# Side-chain swaps in an antibody Fv against a Bifidobacterium methyltransferase family protein

The target was the prophage L54a N-6-adenine-methyltransferase family protein from Bifidobacterium.

Target sequence: MGGGRTVFCNPPYGKAIAEWVRKCSAEASRKDTLVVMLLPARTDTRWFQQFILNRAEVRFLKGRLRFETNGIPGGPAPFPSMIVVMRTGER

Starting Fv, numbered sequentially along each chain: VH: QVQLVQSGAEVKKPGSSVKVSCKASGYSFTQALISWVRQAPGQGLEYLGYILPFFGSANYNDKFKGRVTITADKSTSTAYMELSSLRSEDTAVYYCARDTDQIGQPDTYVWGQGTMVTVSS VL: DVVMTQSPLSLPVTLGQPASISCRSSQSLLNEMDEIALYWFQQRPGQSPRRLIYKGSNRDSGVPDRFSGSGSGTDFTLKISRVEAEDVGVYYCMQDVQSPDTFGQGTKLEIK

The two are predicted to dock like this:
Amino acid sequence: MGGGRTVFCNPPYGKAIAEWVRKCSAEASRKDTLVVMLLPARTDTRWFQQFILNRAEVRFLKGRLRFETNGIPGGPAPFPSMIVVMRTGER
Amino acid sequence: QVQLVQSGAEVKKPGSSVKVSCKASGYSFTQALISWVRQAPGQGLEYLGYILPFFGSANYNDKFKGRVTITADKSTSTAYMELSSLRSEDTAVYYCARDTDQIGQPDTYVWGQGTMVTVSS
Amino acid sequence: DVVMTQSPLSLPVTLGQPASISCRSSQSLLNEMDEIALYWFQQRPGQSPRRLIYKGSNRDSGVPDRFSGSGSGTDFTLKISRVEAEDVGVYYCMQDVQSPDTFGQGTKLEIK
Repeated sequence: MGGGRTVFCNPPYGKAIAEWVRKCSAEASRKDTLVVMLLPARTDTRWFQQFILNRAEVRFLKGRLRFETNGIPGGPAPFPSMIVVMRTGER
Repeated sequence: QVQLVQSGAEVKKPGSSVKVSCKASGYSFTQALISWVRQAPGQGLEYLGYILPFFGSANYNDKFKGRVTITADKSTSTAYMELSSLRSEDTAVYYCARDTDQIGQPDTYVWGQGTMVTVSS
Repeated sequence: DVVMTQSPLSLPVTLGQPASISCRSSQSLLNEMDEIALYWFQQRPGQSPRRLIYKGSNRDSGVPDRFSGSGSGTDFTLKISRVEAEDVGVYYCMQDVQSPDTFGQGTKLEIK
């Protein structure tokens, strides 16, 4: 409750990704809350343009990540990734 | 082993409500959404909506908005679908499904066994 | 809503022969992530549906390689290279490019 809070979010990248981004953006608007997301680096999407562009700090990752299911790594992701940092007052 | 186990068959009168449960196991319940789909006897599949258990937020097919409520209980890893103001045309098998299709991830799309809901006077 | 139209609706096939099911959508199924949001499901008699193909052409785990998906834009095909007795059932295409998810009418595959 009190003090700063960091929320790390690595959502599934299916049909609901925009809702995850929207909800995390709303969470970051709470006082003393920092939200860190791992997302596909798709700057042309409505969810990037609406919730991330000029609102959050973005760091693009080198190379392709390999996501695990039940501890078993898959092949390299077919997209580049970015880390998105959302906090109160970020535009 | 990912499993979705649904509650048992129900017989309901028109105008009443039904609540179907879907207990998940074998994965982190908040890491995937749960979808609800129904199938009237001899008919095709019809989408009702989904829930994101992480947030407790639901998304509905507008056809059913106002009559369907989808919820989740993180403490029991159970999703629920409630359909109110039942009509005879709501007679169907109701399925839950774990709906995740991330690129680069193995297939983990799993259906529950289905729950027959019969609406008759 | 995105309309999904399957053909044929009834598909009698001789055991051991190929089968092909068409699915056409009322709009492109390419989503903002450049993924084909098209899926194929099989429902054997008396069973829950089972996903066969996701994102246009990717086979789910445990799905025999005689099943393949292809297509792009608005035209998609599920092929079975050699039909076996256990393939009897109804096949559905589905899209999730746009809410709500919608399914084709189903294609009933039977051994003639």

All structures and effects on binding were a model's predictions, not measurements.

## Light E to Q at position 35

Light E35, in CDR-L1, had no steady contact with the target. The Q35 variant was predicted to bind better and became the parent sequence. Glutamine rested against target F79, and heavy F54, D101 and I103 gained contacts too. A neutral amide probably suited the aromatic neighbor better than a charge did.

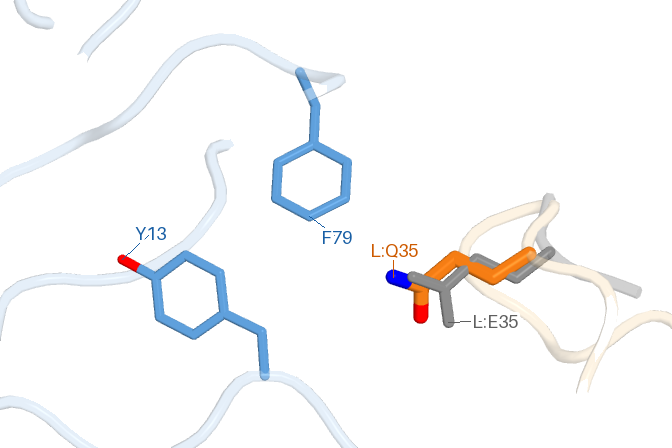
Light E to Q at position 35, with the old side chain gray, the new one orange, and target Y13 and F79 blue. These views use one predicted model apiece and draw its polar contacts as dashes; a bond that most other predictions lack is treated as absent in the text.

## Heavy L to D at position 52, light D to Y at position 96

Heavy L52 lay against target E19 and W20, and light D96 against target K15. In predicted binding, the parent sequence held a large advantage. The variant could not be placed reliably. An acid beside target E19, the loss of one beside K15, or both could have been responsible.

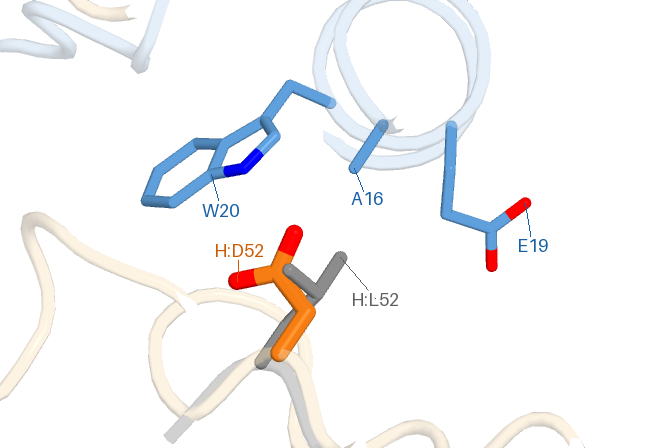
Heavy L to D at position 52, overlaid on the earlier pose with target A16, E19 and W20.

## Heavy Y to L at position 50

Heavy Y50, in CDR-H2, pressed against target K15 and A16. Per the model, leucine probably impaired recognition severely, and the swap was dropped. No dependable binding geometry emerged, suggesting that a smaller, branched side chain could not replace the broad ring.

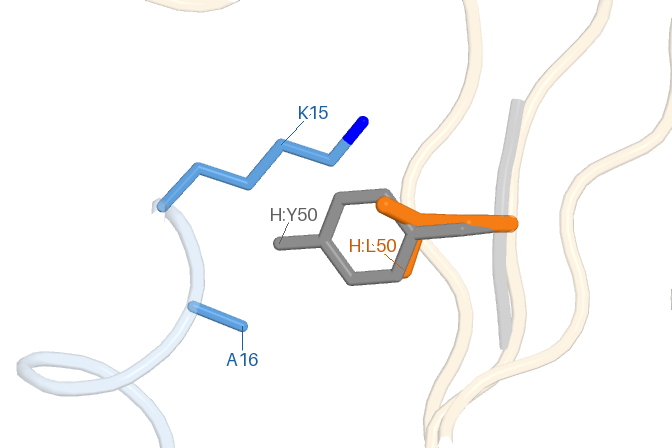
Heavy Y to L at position 50, with target K15 and A16.

## Heavy I to M at position 103, light E to D at position 32

Heavy I103 touched target Y13, L65 and F67, and its backbone hydrogen-bonded to N10. Light E32 touched target T45 and held R46 by a salt bridge and a hydrogen bond. The pair appeared to have no effect on modelled binding and was not kept. Methionine shifted to target P78, while the shorter acid preserved the salt bridge, perhaps enough to sustain that patch.

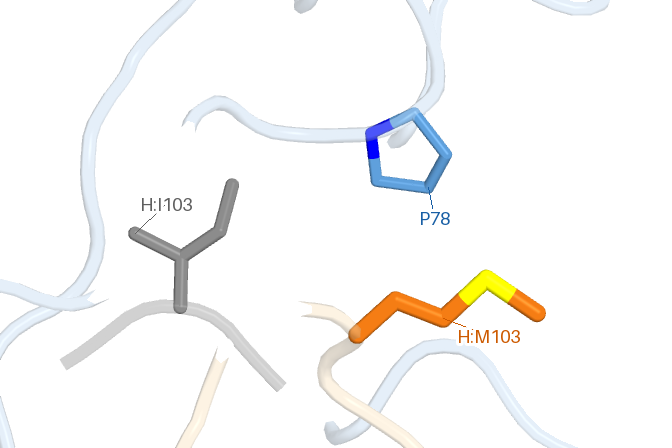
Heavy I to M at position 103 near target P78, with the old binder overlaid on the new pose.

## Light E to D at position 32, light D to S at position 96

Light E32 engaged target T45 and R46, while light D96 met target K15. Predicted binding went down sharply, leaving no trustworthy pose, and the parent sequence stayed. Because light D32 had been tolerated in the previous design, removing the acid near target K15 was the likelier cause.

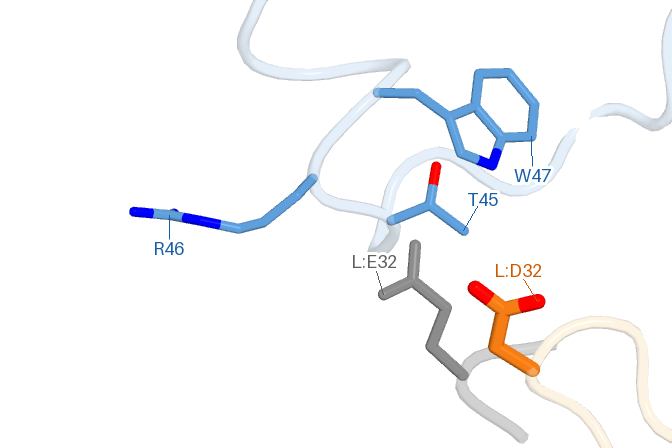
Light E to D at position 32, with target T45, R46 and W47.

## Heavy A to G at position 32

Heavy A32, in CDR-H1, only grazed target P12 and W20. The G32 variant was predicted to bind better and was carried forward. Glycine remained just as peripheral, although heavy L52 gained contact with target A16. Losing the methyl group may have let the loop settle differently.

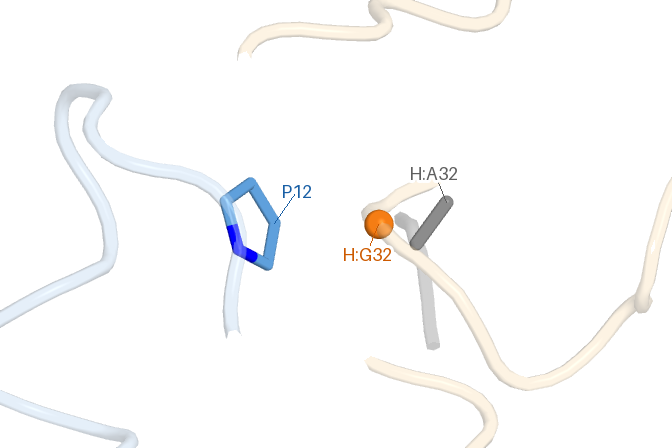
Heavy A to G at position 32, with target P12.

## Heavy Y to I at position 50, light M to Y at position 33

Heavy Y50 covered target K15 and A16. Light M33 nestled among target R42, T45, W47 and F79, its backbone hydrogen-bonding to R42. The computed comparison strongly favored the parent sequence, and the variant had no reliable pose. Losing the heavy Y50 ring had already been costly, but the bulkier light residue could also have contributed.

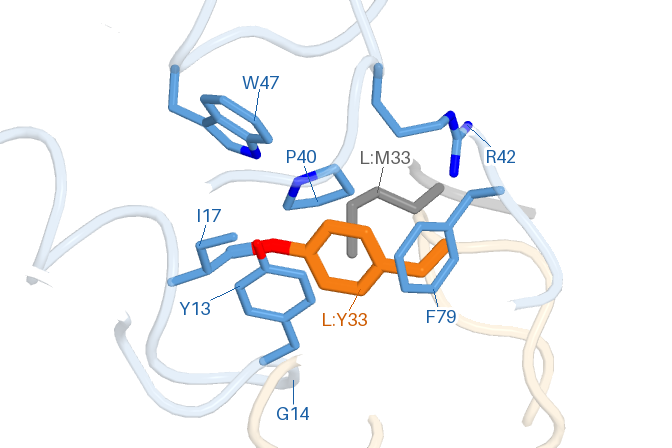
Light M to Y at position 33, with target residues including R42, W47 and F79.

## Heavy L to N at position 52, heavy F to M at position 54

Heavy L52 contacted target A16, E19 and W20, and heavy F54 contacted target C9 and W20. Per the model, these swaps probably impaired recognition, and neither was kept. Methionine retained the ring's partners, but asparagine reached only target W20, and heavy L33 lost target K15. Poorer hydrophobic packing may have outweighed new hydrogen bonds from heavy Q31.

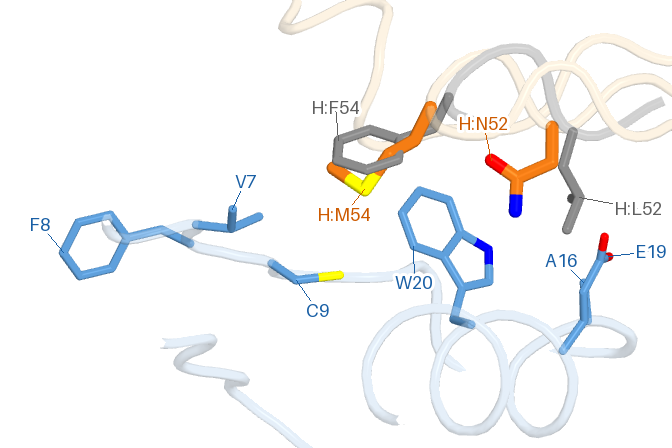
Heavy L to N at position 52 and F to M at position 54, with target C9, A16, E19 and W20.

## Heavy F to E at position 54

Heavy F54 leaned on target C9 and W20. Glutamate appeared to impair modelled binding and was discarded. It still touched target W20 but lost C9, suggesting that this nonpolar patch preferred a ring to a charge.

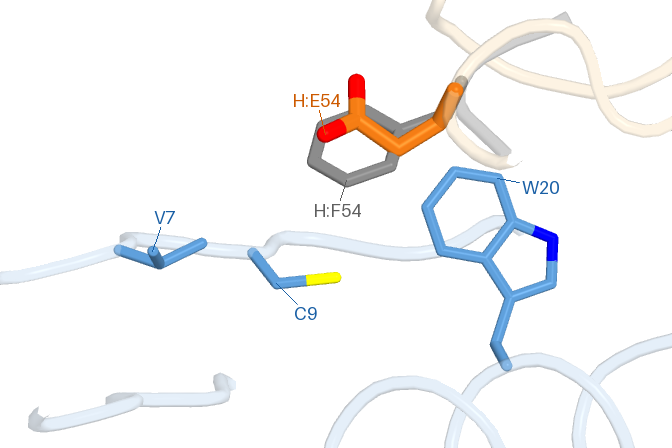
Heavy F to E at position 54, with target V7, C9 and W20.

## Heavy F to M at position 55

Heavy F55 sat against target W20 and K23. With methionine, predicted binding fell steeply, so phenylalanine stayed. The partners were unchanged and did not explain the drop. A flat, rigid ring may simply have fitted them better than a flexible chain.

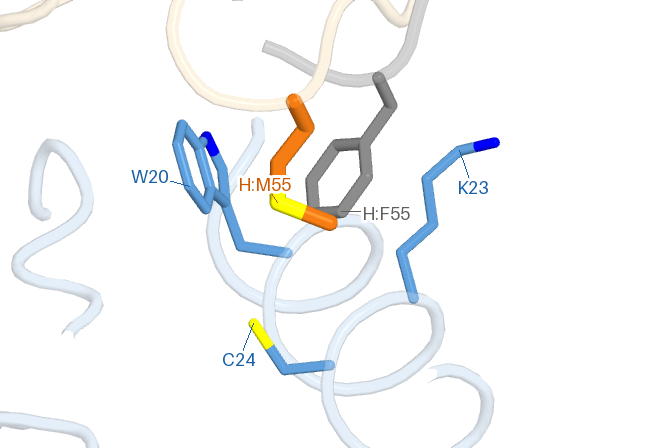
Heavy F to M at position 55, with target W20, K23 and C24.

## Light M to F at position 33

Light M33 touched target R42, T45, W47 and F79. The F33 variant was predicted to bind far worse and was dropped. The ring instead met target Y13, G14, I17 and P40. Its backbone lost the hydrogen bond to target R42, and light E32 lost its own to target R46. Accommodating an aromatic group probably displaced CDR-L1.

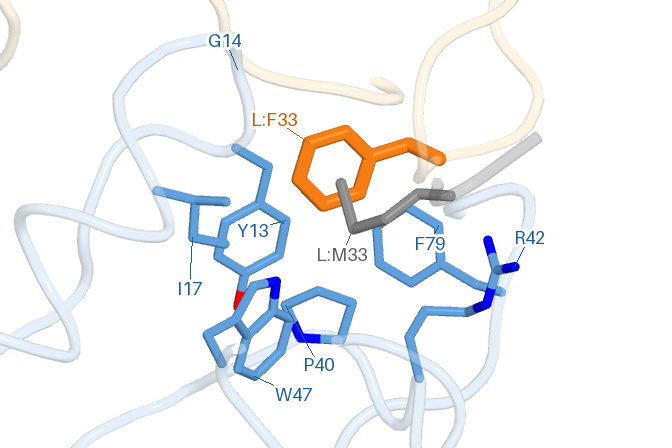
Light M to F at position 33, with target residues including Y13, I17, P40 and R42.

## Heavy I to L at position 34, light G to A at position 56

Neither heavy I34 in CDR-H1 nor light G56 in CDR-L2 steadily touched the target. The advantage in predicted binding went to the variant, which became the parent sequence. The new residues also lacked steady contacts, but heavy Q31 now touched target C9 and hydrogen-bonded to the backbone of target F8 and N10. This suggested an indirect effect on loop shape, attributable to neither swap alone.

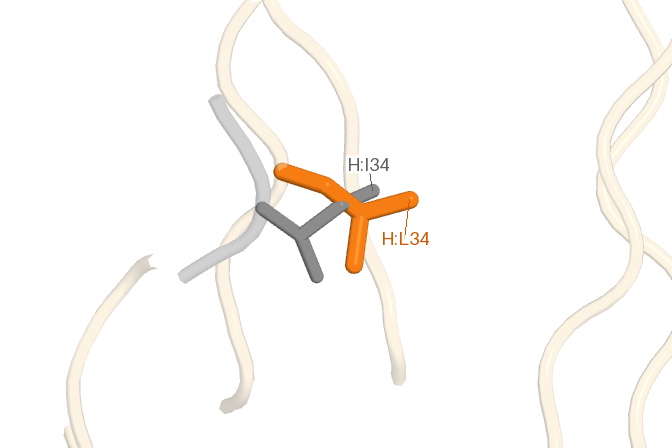
Heavy I to L at position 34, with no target residue near enough to draw.

## Heavy N to R at position 59, light D to N at position 96

Heavy N59 hydrogen-bonded to target E19, and light D96 adjoined target K15. Per the model, the pair probably impaired recognition, and it was set aside. Arginine formed a salt bridge with target E19 but approached the positive R22. Asparagine still touched target K15, without a complementary charge. Either electrostatic penalty might have outweighed the new bridge.

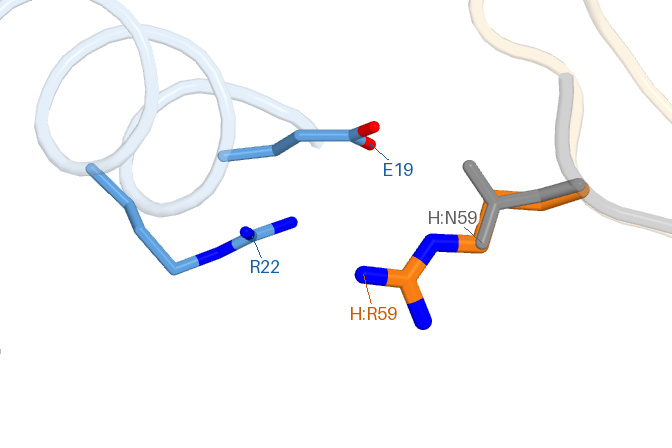
Heavy N to R at position 59, with target E19 and R22.

## Heavy L to T at position 52, heavy S to L at position 57

Heavy L52 rested on target A16, E19 and W20, while heavy S57 brushed target E19 and K23. The swaps appeared to impair computed binding greatly and were dropped. No credible pose was found. Threonine may have supplied too little hydrophobic surface, or the new leucine may have crowded its charged neighbors.

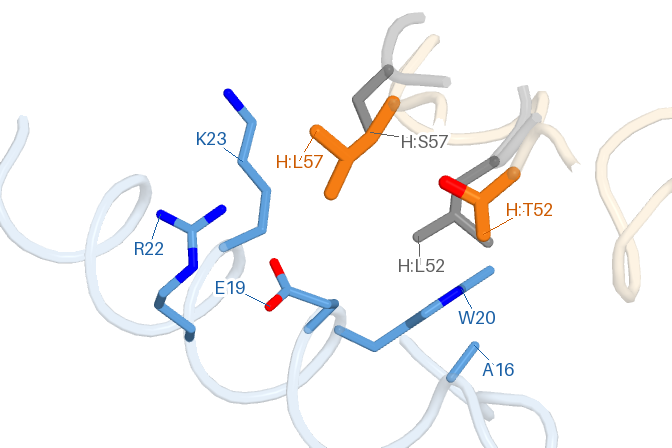
Heavy L to T at position 52 and S to L at position 57, with target A16, E19, W20 and K23.

## Heavy G to A at position 32, heavy D to N at position 101

Heavy G32 skimmed target P12 and W20. Heavy D101 lay against target Y13, their backbones hydrogen-bonded. Predicted binding stayed about level, so the parent sequence remained. Alanine made only glancing contact, while asparagine kept the backbone bond and added target P12. Since glycine had helped earlier, asparagine may have offset its reversal.

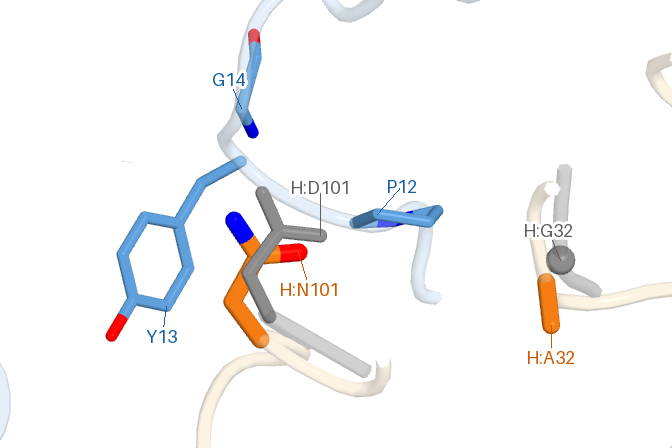
Heavy G to A at position 32 and D to N at position 101, with target P12, Y13 and G14.

## Heavy S to N at position 28, heavy I to V at position 103

Heavy S28 had no stable target partner, whereas heavy I103 touched target Y13, L38, L39, L65 and F67. The variant was predicted to bind better, and both swaps were kept. Asparagine found no steady contact. Valine retained target Y13 and L65, plus the bond from its backbone to target N10. This reduced packing did not explain the gain, and neither swap was tested alone.

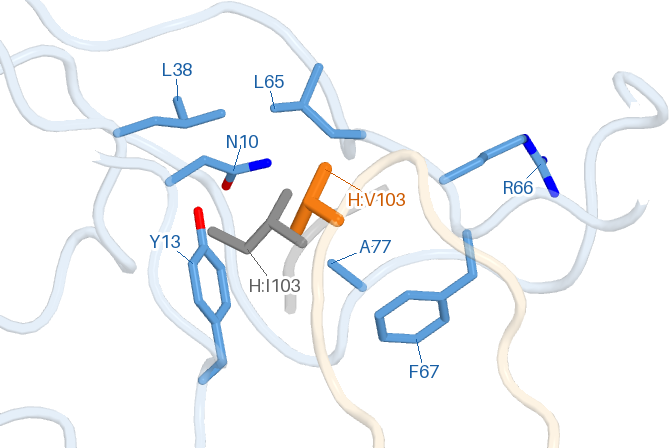
Heavy I to V at position 103, with target residues including N10, Y13, L65 and F67.

## Light M to E at position 33

Light M33 now touched target R42 and F79. Predicted binding favored the parent sequence over the glutamate variant. Glutamate kept the interactions with target R42, touched T45 and hydrogen-bonded to W47, but lost F79. The new bond perhaps failed to repay the cost of partly burying a charge.

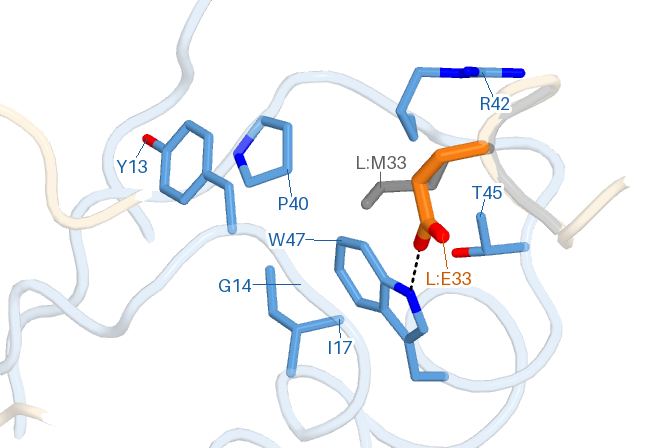
Light M to E at position 33, with target residues including R42, T45 and W47.

## Heavy Q to L at position 102

Heavy Q102, in CDR-H3, rested on target P12. Per the model, leucine probably weakened recognition greatly, and it was not kept. It scarcely reached target P12, and heavy Q31 lost its contacts with target F8, C9 and W20. Glutamine may therefore have helped position the neighboring loop.

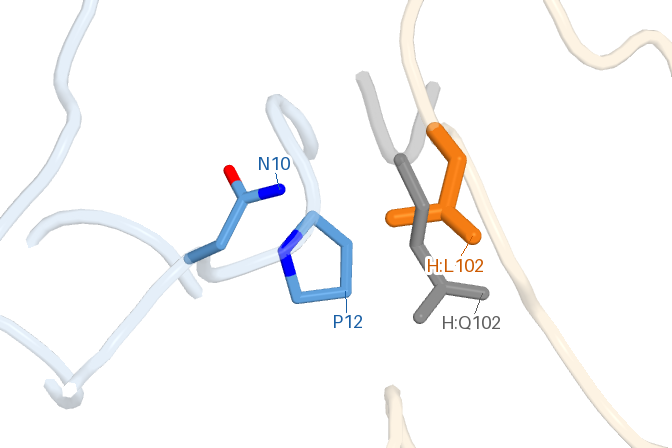
Heavy Q to L at position 102, with target N10 and P12.

## The resulting Fv and the target's preferences

The best design carried heavy N28, G32, L34 and V103 with light Q35 and A56. It was predicted to bind far better than the starting Fv, with a confidently modelled interface.

Final sequence: VH: QVQLVQSGAEVKKPGSSVKVSCKASGYNFTQGLLSWVRQAPGQGLEYLGYILPFFGSANYNDKFKGRVTITADKSTSTAYMELSSLRSEDTAVYYCARDTDQVGQPDTYVWGQGTMVTVSS VL: DVVMTQSPLSLPVTLGQPASISCRSSQSLLNEMDQIALYWFQQRPGQSPRRLIYKASNRDSGVPDRFSGSGSGTDFTLKISRVEAEDVGVYYCMQDVQSPDTFGQGTKLEIK

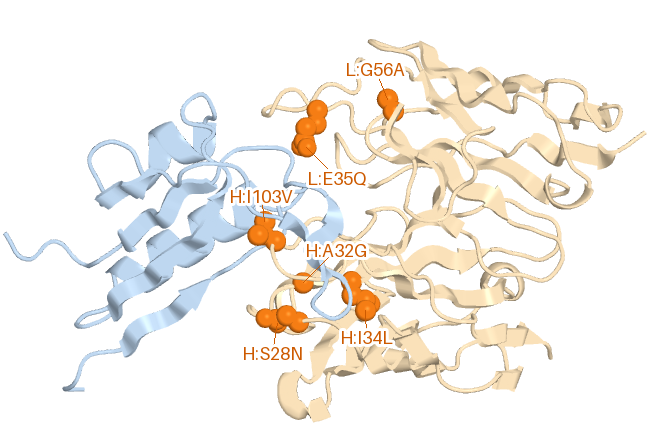
The final complex, with the target pale blue, the binder pale orange and side chains changed from the start as orange spheres.

The predictions favored a hydrophobic CDR-H2 over target A16, W20 and their neighbors, with rings at heavy 50, 54 and 55 and probably leucine at heavy 52. Around target K15, they favored keeping the acids at light 96 and 101, beside a hydrogen bond from heavy Y47.

Heavy Q31 hydrogen-bonded to the target backbone, while CDR-H3 used its own backbone to engage target N10, Y13, R66 and E68. Glutamine suited heavy 102, and heavy 103 accepted several nonpolar side chains. In CDR-L1, the preferred arrangement put acids at light 32 and 34 near target R46 and R42, flexible methionine at light 33, and neutral glutamine at light 35 against target F79.

The modelled results argued against removing the CDR-H2 rings, neutralizing light 96, or placing a ring or an acid at light 33, although heavy 52 and light 96 were only changed alongside other positions. Predicted gains came from conservative swaps, mostly at positions with little direct target contact.